The surface that the binder covers on this target, a bacterial response regulator, has two chemical characters. A cluster of acidic side chains lies beside a lysine, and next to it a helix and a neighboring loop present a largely hydrophobic patch. The binder is a nanobody (VHH), which meets this surface with its three CDR loops and part of its framework.

Target sequence: MKRVLMIDDEKEFCMVVKQNLEMKGDYRVDIATDGKSGIAAALHHKPDLILLDIIMPGMGGFDVLRELKNKRETTSIPVIMLTAVGSEEAKEKALGLYDEDYVVKPVLLSDLDAKIRTVLSRRF

Starting nanobody: EVQLVESGGGLVQPGRSLTLSCAASGFTISGRAMGWYRQAPGKQRELVAAIARRRILYADSVKGRFTISRDNAKNSIYLQMNSLRPEDTALYYCAAFDSDREDWYWGQGTQVTVSS

Predicted structure:
């Protein structure tokens, strides 16, 4: 069973994603609804993978990513960034700064599951 | 008492359309996560579509064919099902997340059968 941490300010959307990822028994999904609590949860739960929303009030997703990559305890945790279609420019900038995977909103559940499985299968 | 009542199911030929409705009572659906799930005989219940405050989620198998929508004035959600296929045959359930309970409410389901 793999542990996934979802960091996203829309709690009820997170619960839909959690329910559907956990339904098959392959994942346990924890939810954090802001950047600071997300970083704390990453340190506490030491998840196998983080789903991270780019656009959040206060501490945005790139700030969270920067913090996670700067801490020894979390720098090796793979991160999938959730991006909106209208943020293609930010996505291109982030690809130049960080080697992370992206999923474009609106989310297709099969695309998200496939991306998670691909990322977890990598050996680095 | 919270109730979710699905309607609009039936027997249809492949390629045809149906609209499912889910009327909620005992709570207000505005801003809440709600969705349509389906279960075929012998299979696990699976998500078809969900709608939340800012976002919509679809199963890959229904993308481009099904559309979820919400009408807050009628306290209802809908599922427009176009280009129906035999593999869409299932019992379709409405579900709503209650953030106060941190749990889900489920309807009784409405049967959709797609057959020649």
């Amino acid at each position: 069973m793999k542990r996934v941490l979802m960091i996203d300010d829309e709690k009820e959307f997170c619960m839909v994603v959690k329910q559907n990822l956990e339904m098959k028994g392959d994942y346990r999904v924890d939810i954090a609804t802001d950047g600071k609590s997300g970083i704390a949860a990453a340190l506490h739960h030491k998840p196998d993978l983080i789903l991270l929303d780019i656009i959040m009030p206060g501490m945005g997703g790139f700030d969270v990513l920067r913090e996670l990559k700067n801490k020894r305890e979390t720098t090796s945790i793979p991160v999938i960034m959730l991006t909106a279609v209208g943020s293609e420019e930010a996505k291109e900038k982030a690809l130049g700064l960080y080697d992370e995977d992206y999923v474009v909103k609106p989310v297709l559940l099969s695309d998200l599951d496939a991306k998670i499985r691909t990322v977890l299968s990598r050996r680095f | 008492e919270v109730q979710l009542v699905e309607s609009g199911g039936g027997l249809v030929q492949p390629g045809r359309s149906l609209t499912l409705s889910c009327a909620a009572s005992g709570f207000t659906i505005s801003g809440r996560a709600m969705g349509w799930y389906r279960q075929a005989p012998g299979k696990q219940r699976e998500l078809v579509a969900a709608i939340a405050r800012r976002r919509i989620l679809y199963a890959d198998s229904v993308k481009g064919r099904f559309t979820i929508s919400r009408d807050n004035a009628k306290n209802s959600i809908y599922l427009q099902m176009n280009s129906l296929r035999p593999e869409d045959t299932a019992l379709y359930y409405c579900a709503a997340f209650d953030s106060d309970r941190e749990d889900w409410y489920w309807g009784q389901g409405t049967q959709v059968t797609v057959s020649s």

Residues are numbered sequentially along each chain, not by an antibody scheme. All structures are predictions, and each outcome is computed from them rather than measured. Every variant is made from, and compared with, the current lead, initially the starting nanobody.

## Variant 1: position 32

The CDR1 mutation p.Arg32Pro is computed to be neutral. Arginine and proline both only graze target Glu12, so there is little to lose directly. Binder Ala33 gives up its backbone hydrogen bond to that glutamate, while binder Ser99 now rests against it. The current lead stays.

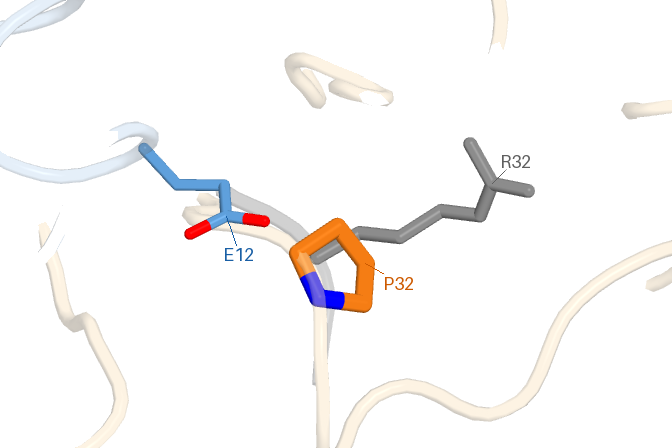
The p.Arg32Pro site beside target Glu12, with the old side chain in gray, the new one in orange and target residues in blue. Each close-up shows one of several predicted models, with close polar atoms joined by dashes; the discussion ignores those that don't recur across predictions.

## Variant 2: positions 33, 53, 97 and 99

The combination p.Ala33Gln/p.Arg53Met/p.Phe97Tyr/p.Ser99Arg gives a large predicted loss and is discarded. In the current lead, Ala33 and Phe97 lie against target Glu12, and binder Arg53 makes a backbone hydrogen bond to target Glu10. The variant cannot be placed reliably on the target, and no single mutation can be blamed.

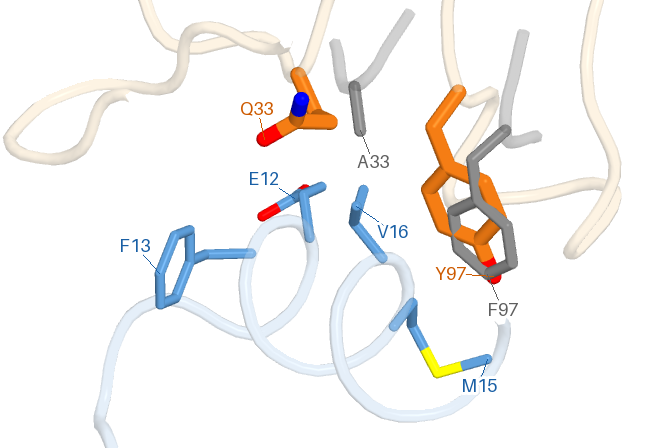
The p.Ala33Gln/p.Phe97Tyr sites with target Glu12, Phe13, Met15 and Val16.

## Variant 3: position 55

In CDR2, p.Arg55Phe is computed to be strongly unfavorable. The arginine forms salt bridges with target Asp8 and Glu10 and lies against target Phe13 and Lys105, despite sharing the lysine's charge. No dependable complex emerges with phenylalanine, plausibly because a nonpolar ring offers no partner to any of these charges.

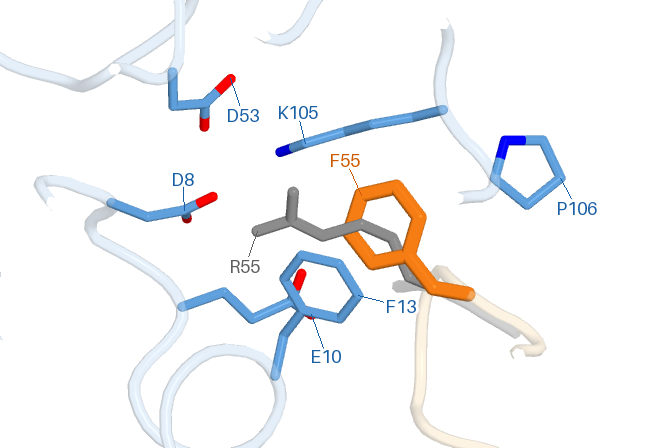
The p.Arg55Phe site with target Asp8, Glu10, Phe13, Asp53, Lys105 and Pro106.

## Variant 4: position 32

The conservative p.Arg32Lys brings no predicted change and is not kept. Lysine brushes target Glu12 as arginine does, although binder Ala33 again loses its backbone hydrogen bond. Together with the proline result, this suggests that position 32 is peripheral.

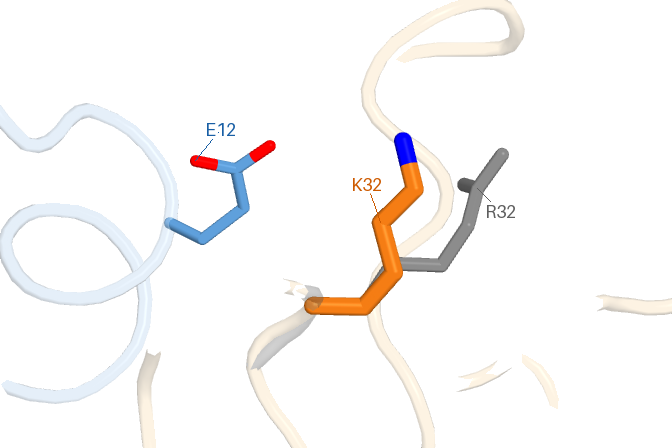
The p.Arg32Lys site near target Glu12, with the old binder superimposed on the new pose.

## Variant 5: position 57

With p.Leu57Ile in CDR2, predicted binding is about the same. Leucine contacts target Val107, Leu108 and Leu109, whereas isoleucine exchanges Leu108 for target Phe13. The hydrophobic patch appears to accept either branching pattern, and the current lead keeps its leucine.

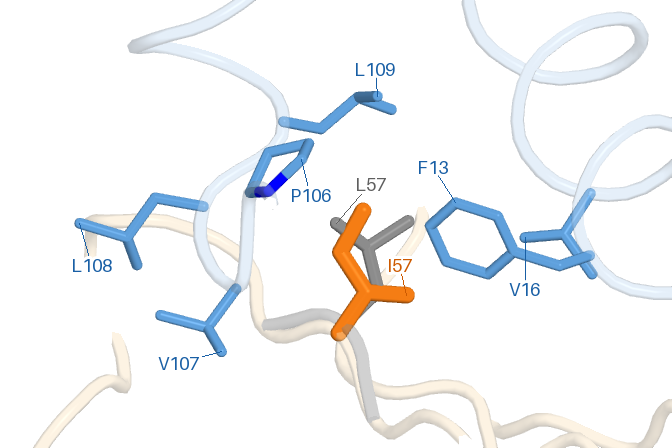
The p.Leu57Ile site with target Phe13, Val16 and Pro106 through Leu109.

## Variant 6: position 58

Removing a hydroxyl through p.Tyr58Phe is computed to be neutral, so the current lead stands. This CDR2 residue retains its main-chain hydrogen bond to the backbone of target Leu109 and adds one to target Val107. Such bonds need no hydroxyl, which may explain the tolerance.

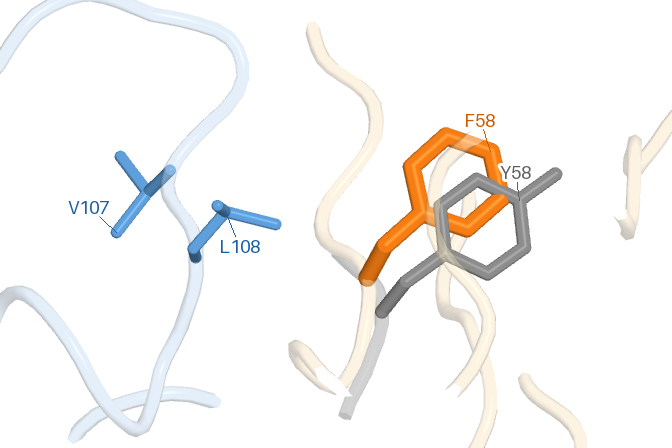
The p.Tyr58Phe site beside target Val107 and Leu108.

## Variant 7: position 104

The CDR3 mutation p.Trp104Asn yields neither a predicted gain nor a loss, and is set aside. Tryptophan lies against target Val16 and Gln19, while the smaller asparagine hydrogen-bonds to Gln19. Elsewhere, binder Arg53 and Arg54 each gain a salt bridge and binder Glu102 loses one. New polar contacts may offset the lost packing.

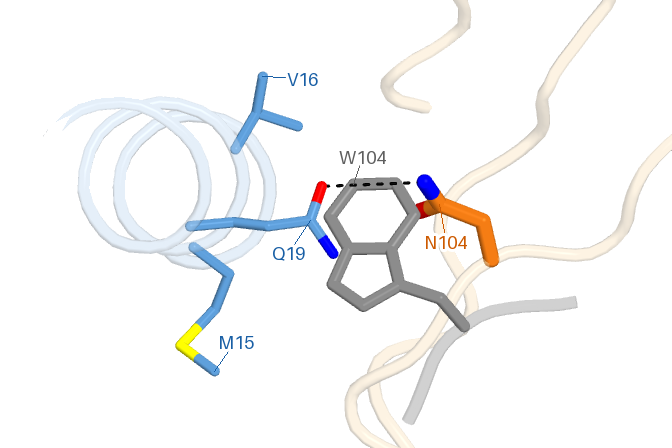
The p.Trp104Asn site with target Met15, Val16 and Gln19.

## Variant 8: position 33

In CDR1, p.Ala33Ser produces a large predicted loss. Alanine sits against target Glu12 and makes a backbone hydrogen bond to it, but the serine variant has no trustworthy placement. The site may have little room for a larger, polar group. That would also fit the glutamine in variant 2, although other mutations accompany it there.

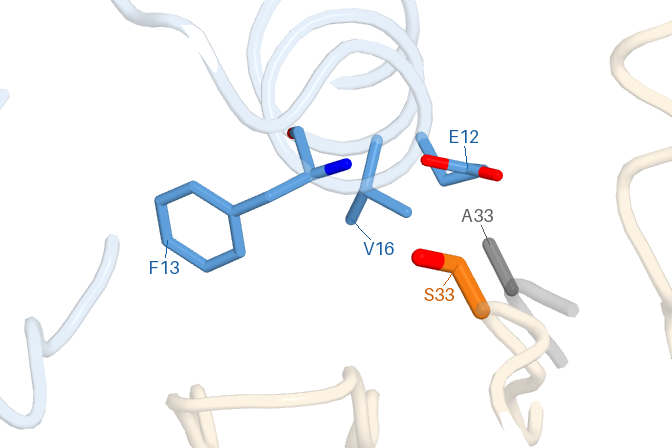
The p.Ala33Ser site with target Glu12, Phe13 and Val16.

## Variant 9: position 53

The CDR2 mutation p.Arg53His is computed to be neutral and is not adopted. The backbone hydrogen bond to target Glu10 gives way to a glancing contact. Binder Arg54 also loses its backbone bond to Glu10, while binder Arg55 gains packing there. Arginine itself seems dispensable at position 53.

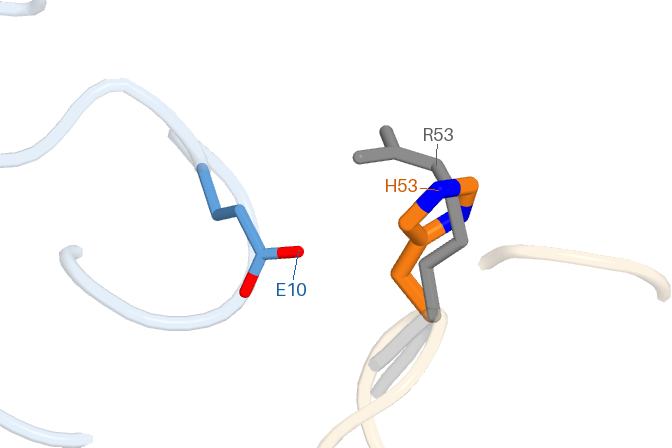
The p.Arg53His site beside target Glu10.

## Variant 10: position 53

At the same position, p.Arg53Tyr is computed to be unfavorable. The modelled complex is too uncertain to show what becomes of the backbone bond to target Glu10. Because the usually uncharged histidine is tolerated, the bulk of the tyrosine ring is a likelier cause than the lost charge.

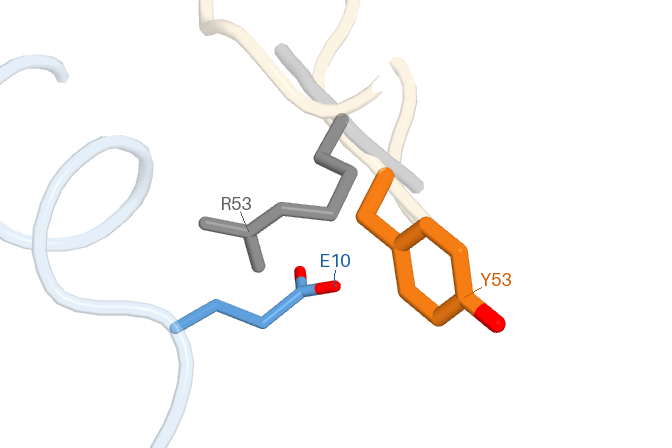
The p.Arg53Tyr site beside target Glu10.

## Variant 11: positions 32, 55, 57 and 99

Combining p.Arg32Lys/p.Arg55Ser/p.Leu57Asp/p.Ser99Asp leads to a large predicted loss, and the starting nanobody remains the current lead. No reliable pose is available to explain it. Serine cannot reproduce the salt bridges of binder Arg55, and aspartate is a poor chemical match for target Val107, Leu108 and Leu109, which binder Leu57 covers. Either could contribute, but their effects are not separated.

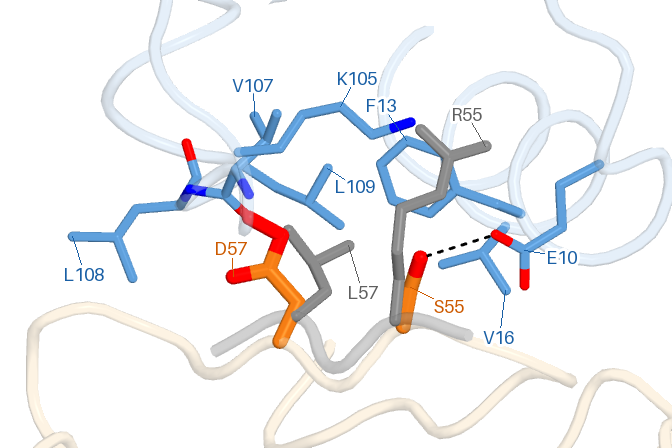
The p.Arg55Ser/p.Leu57Asp sites with target Glu10, Phe13, Val16, Lys105 and Val107 through Leu109.

## Variant 12: position 55

The charge reversal p.Arg55Asp is computed to be strongly favorable, and this variant becomes the current lead. Arginine bridges to target Asp8 and Glu10 but places a positive charge beside target Lys105. Aspartate instead forms a salt bridge with that lysine, keeps the packing against it and target Phe13, and makes a backbone hydrogen bond to Glu10. Further along CDR2, binder Ile56 gains contact with target Pro106 and a main-chain hydrogen bond with target Val107, while binder Leu57 trades target Leu108 for Val17.

There are costs, since the new carboxylate lies near target Asp8, Glu10 and Asp53, and binder Arg54 loses its salt bridge to Glu10. Pairing with the lysine and engaging the adjacent loop apparently outweigh them. Simply removing the positive charge does not suffice, as phenylalanine shows.

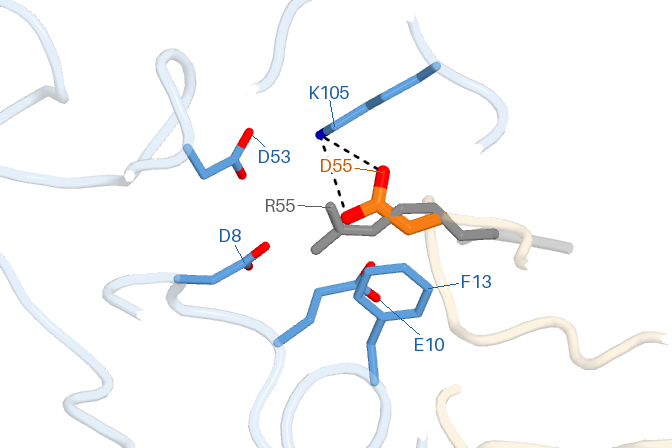
The p.Arg55Asp site with target Asp8, Glu10, Phe13, Asp53 and Lys105.

## Variant 13: position 54

The neighboring mutation p.Arg54Asn gives a predicted loss. In the current lead, this arginine forms salt bridges with target Asp9 and Asp53 and hydrogen-bonds to the backbone of target Ile55. Asparagine keeps only the packing and backbone bond with target Glu10. A short, neutral side chain apparently lacks the reach and charge to engage the acidic cluster, so arginine stays.

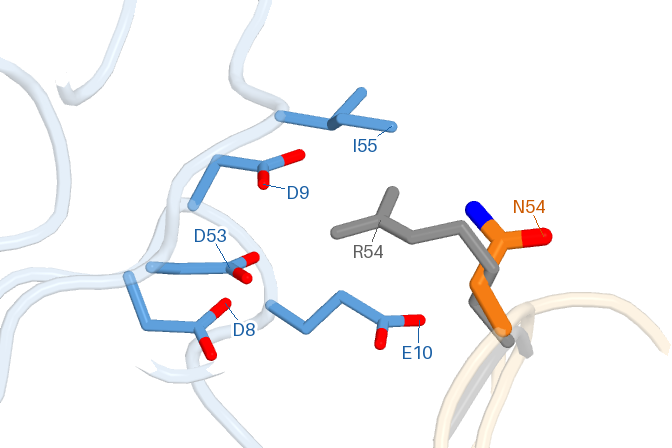
The p.Arg54Asn site with target Asp8, Asp9, Glu10, Asp53 and Ile55.

## Variant 14: positions 52, 54, 55 and 98

The set p.Ala52Pro/p.Arg54Lys/p.Asp55Phe/p.Asp98Ser is computed to be strongly unfavorable and is dropped. In the current lead, Ala52 touches target Phe13, Arg54 and Asp55 supply salt bridges, and Asp98 has no consistent partner. The variant has no credible pose. Losing the pairing with target Lys105 is one plausible cause, but proline could also distort CDR2, and none of the four is tested alone in this background.

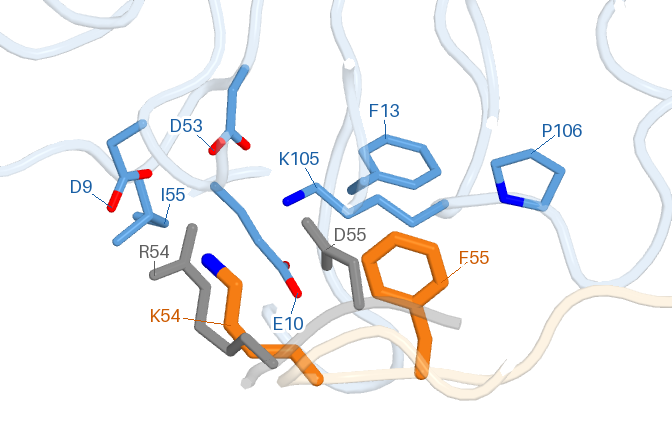
The p.Arg54Lys/p.Asp55Phe sites with target Asp9, Glu10, Phe13, Asp53, Ile55, Lys105 and Pro106.

## Variant 15: positions 32, 53, 56 and 99

The set p.Arg32Lys/p.Arg53Thr/p.Ile56Leu/p.Ser99Ala gives a predicted gain, and all four mutations pass into the current lead. Binder Lys32 still only skims target Glu12, and binder Leu56 preserves the contacts with target Pro106 and Val107. Binder Thr53 gives up a salt bridge to target Asp9 but keeps the backbone bond to Glu10. Binder Ala99 loses serine's hydrogen bond to target Glu12 while extending its packing to Met15.

In the framework, Leu47 gains contact with target Leu109, and Asp60 meets target Leu108 and hydrogen-bonds to the Leu109 backbone. The benefit may come from this broader fit, but it cannot be assigned to one mutation.

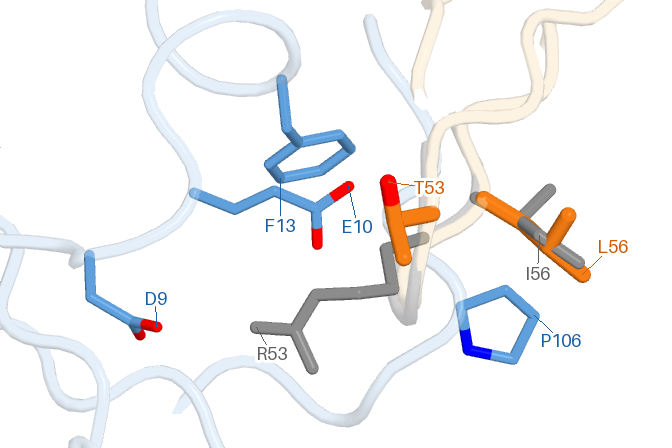
The p.Arg53Thr/p.Ile56Leu sites with target Asp9, Glu10, Phe13 and Pro106.

## Variant 16: position 58

Applied to the current lead, p.Tyr58Phe is computed to be favorable and is carried forward. Both rings lie against target Pro106, and both residues pair their backbones with target Val107 and Leu109. Binder Leu57 gains contact with target Asn20, while binder Ala33 loses its packing against target Glu12.

The same mutation is neutral in variant 6, where neither ring packs against Pro106. A less polar ring may help only once that contact exists, although the contacts do not settle the matter. A mutation's effect can depend on its background.

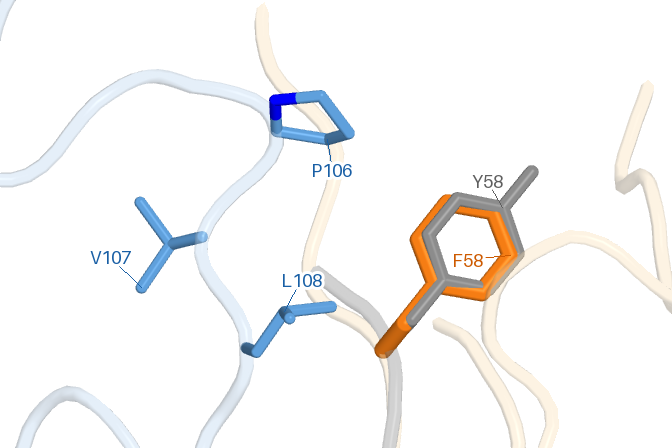
The p.Tyr58Phe site with target Pro106, Val107 and Leu108.

## Variant 17: position 58

Enlarging the ring through p.Phe58Trp causes a large predicted loss, so phenylalanine stays. The main-chain bonds survive, but tryptophan lies against target Leu108 instead of Pro106. Binder Leu57 loses target Val17, and binder Asp60 loses its bond to the target Leu109 backbone. The indole may be too large for the place beside Pro106, and new contacts along the target helix evidently do not compensate.

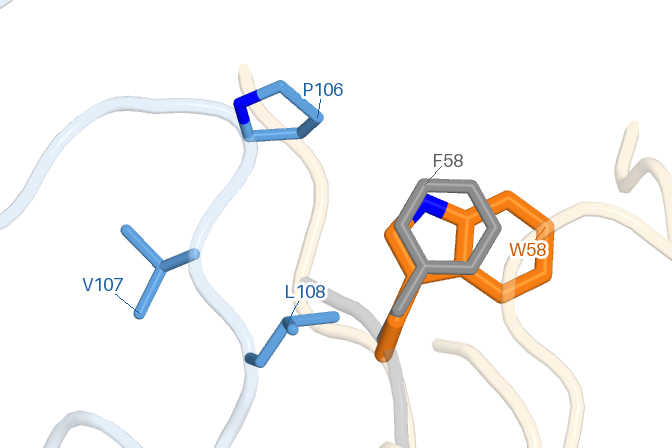
The p.Phe58Trp site with target Pro106, Val107 and Leu108.

## Variant 18: position 56

Removing a side chain through p.Leu56Gly is computed to be neutral, leaving the current lead in place. The main-chain bond with target Val107 disappears, and glycine makes only faint contact with target Phe13 and Val107. Binder Asp60 also loses hydrogen bonds to the target backbone. New packing by binder Ala33, Tyr37 and Ala50 against target Glu12, Asn20 and Val16, respectively, may balance these losses.

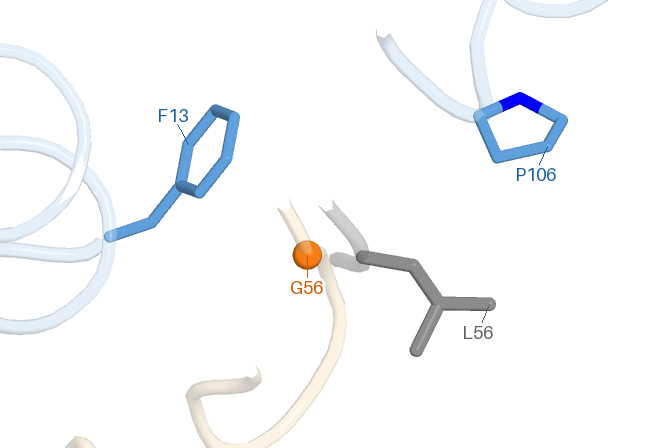
The p.Leu56Gly site with target Phe13 and Pro106.

## The resulting design

The best design overall is variant 16, a large predicted gain over the start, with a confidently modelled interface. It carries p.Arg32Lys/p.Arg53Thr/p.Arg55Asp/p.Ile56Leu/p.Tyr58Phe/p.Ser99Ala.

Final nanobody: EVQLVESGGGLVQPGRSLTLSCAASGFTISGKAMGWYRQAPGKQRELVAAIATRDLLFADSVKGRFTISRDNAKNSIYLQMNSLRPEDTALYYCAAFDADREDWYWGQGTQVTVSS

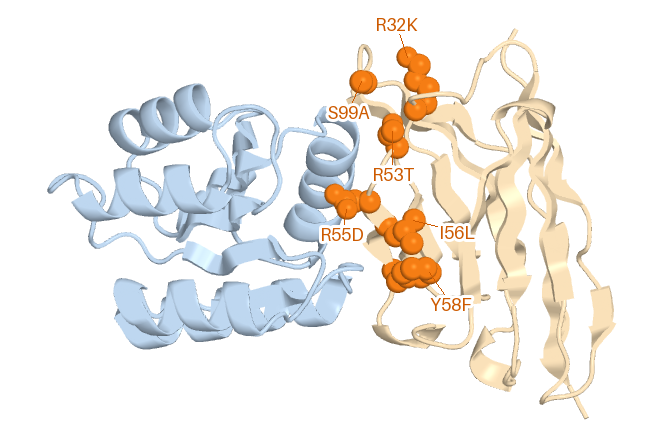
The whole final complex, with the target in pale blue, the binder in pale orange and the side chains that differ from the start as orange spheres.

The predictions favor a binder whose CDR2 matches the target's charges individually: arginine at position 54 for the acidic cluster of Asp8, Asp9, Glu10 and Asp53, and aspartate at 55 for Lys105. For the hydrophobic patch, they favor a branched aliphatic residue at binder position 57 and phenylalanine at 58, with its ring on target Pro106 and its backbone paired with target Val107 and Leu109. Alanine is preferred at binder position 33, next to target Glu12. Framework Tyr37, Leu47 and Asp60, with CDR3 Phe97, Ala99 and Trp104, extend the modelled interface around this core.

Binder positions 32, 56 and 104 tolerate the substitutions tried, and 53 accepts histidine or, in combination, threonine. The predictions argue against a larger polar residue at 33, tyrosine at 53, a short neutral residue at 54, phenylalanine at 55 and tryptophan at 58.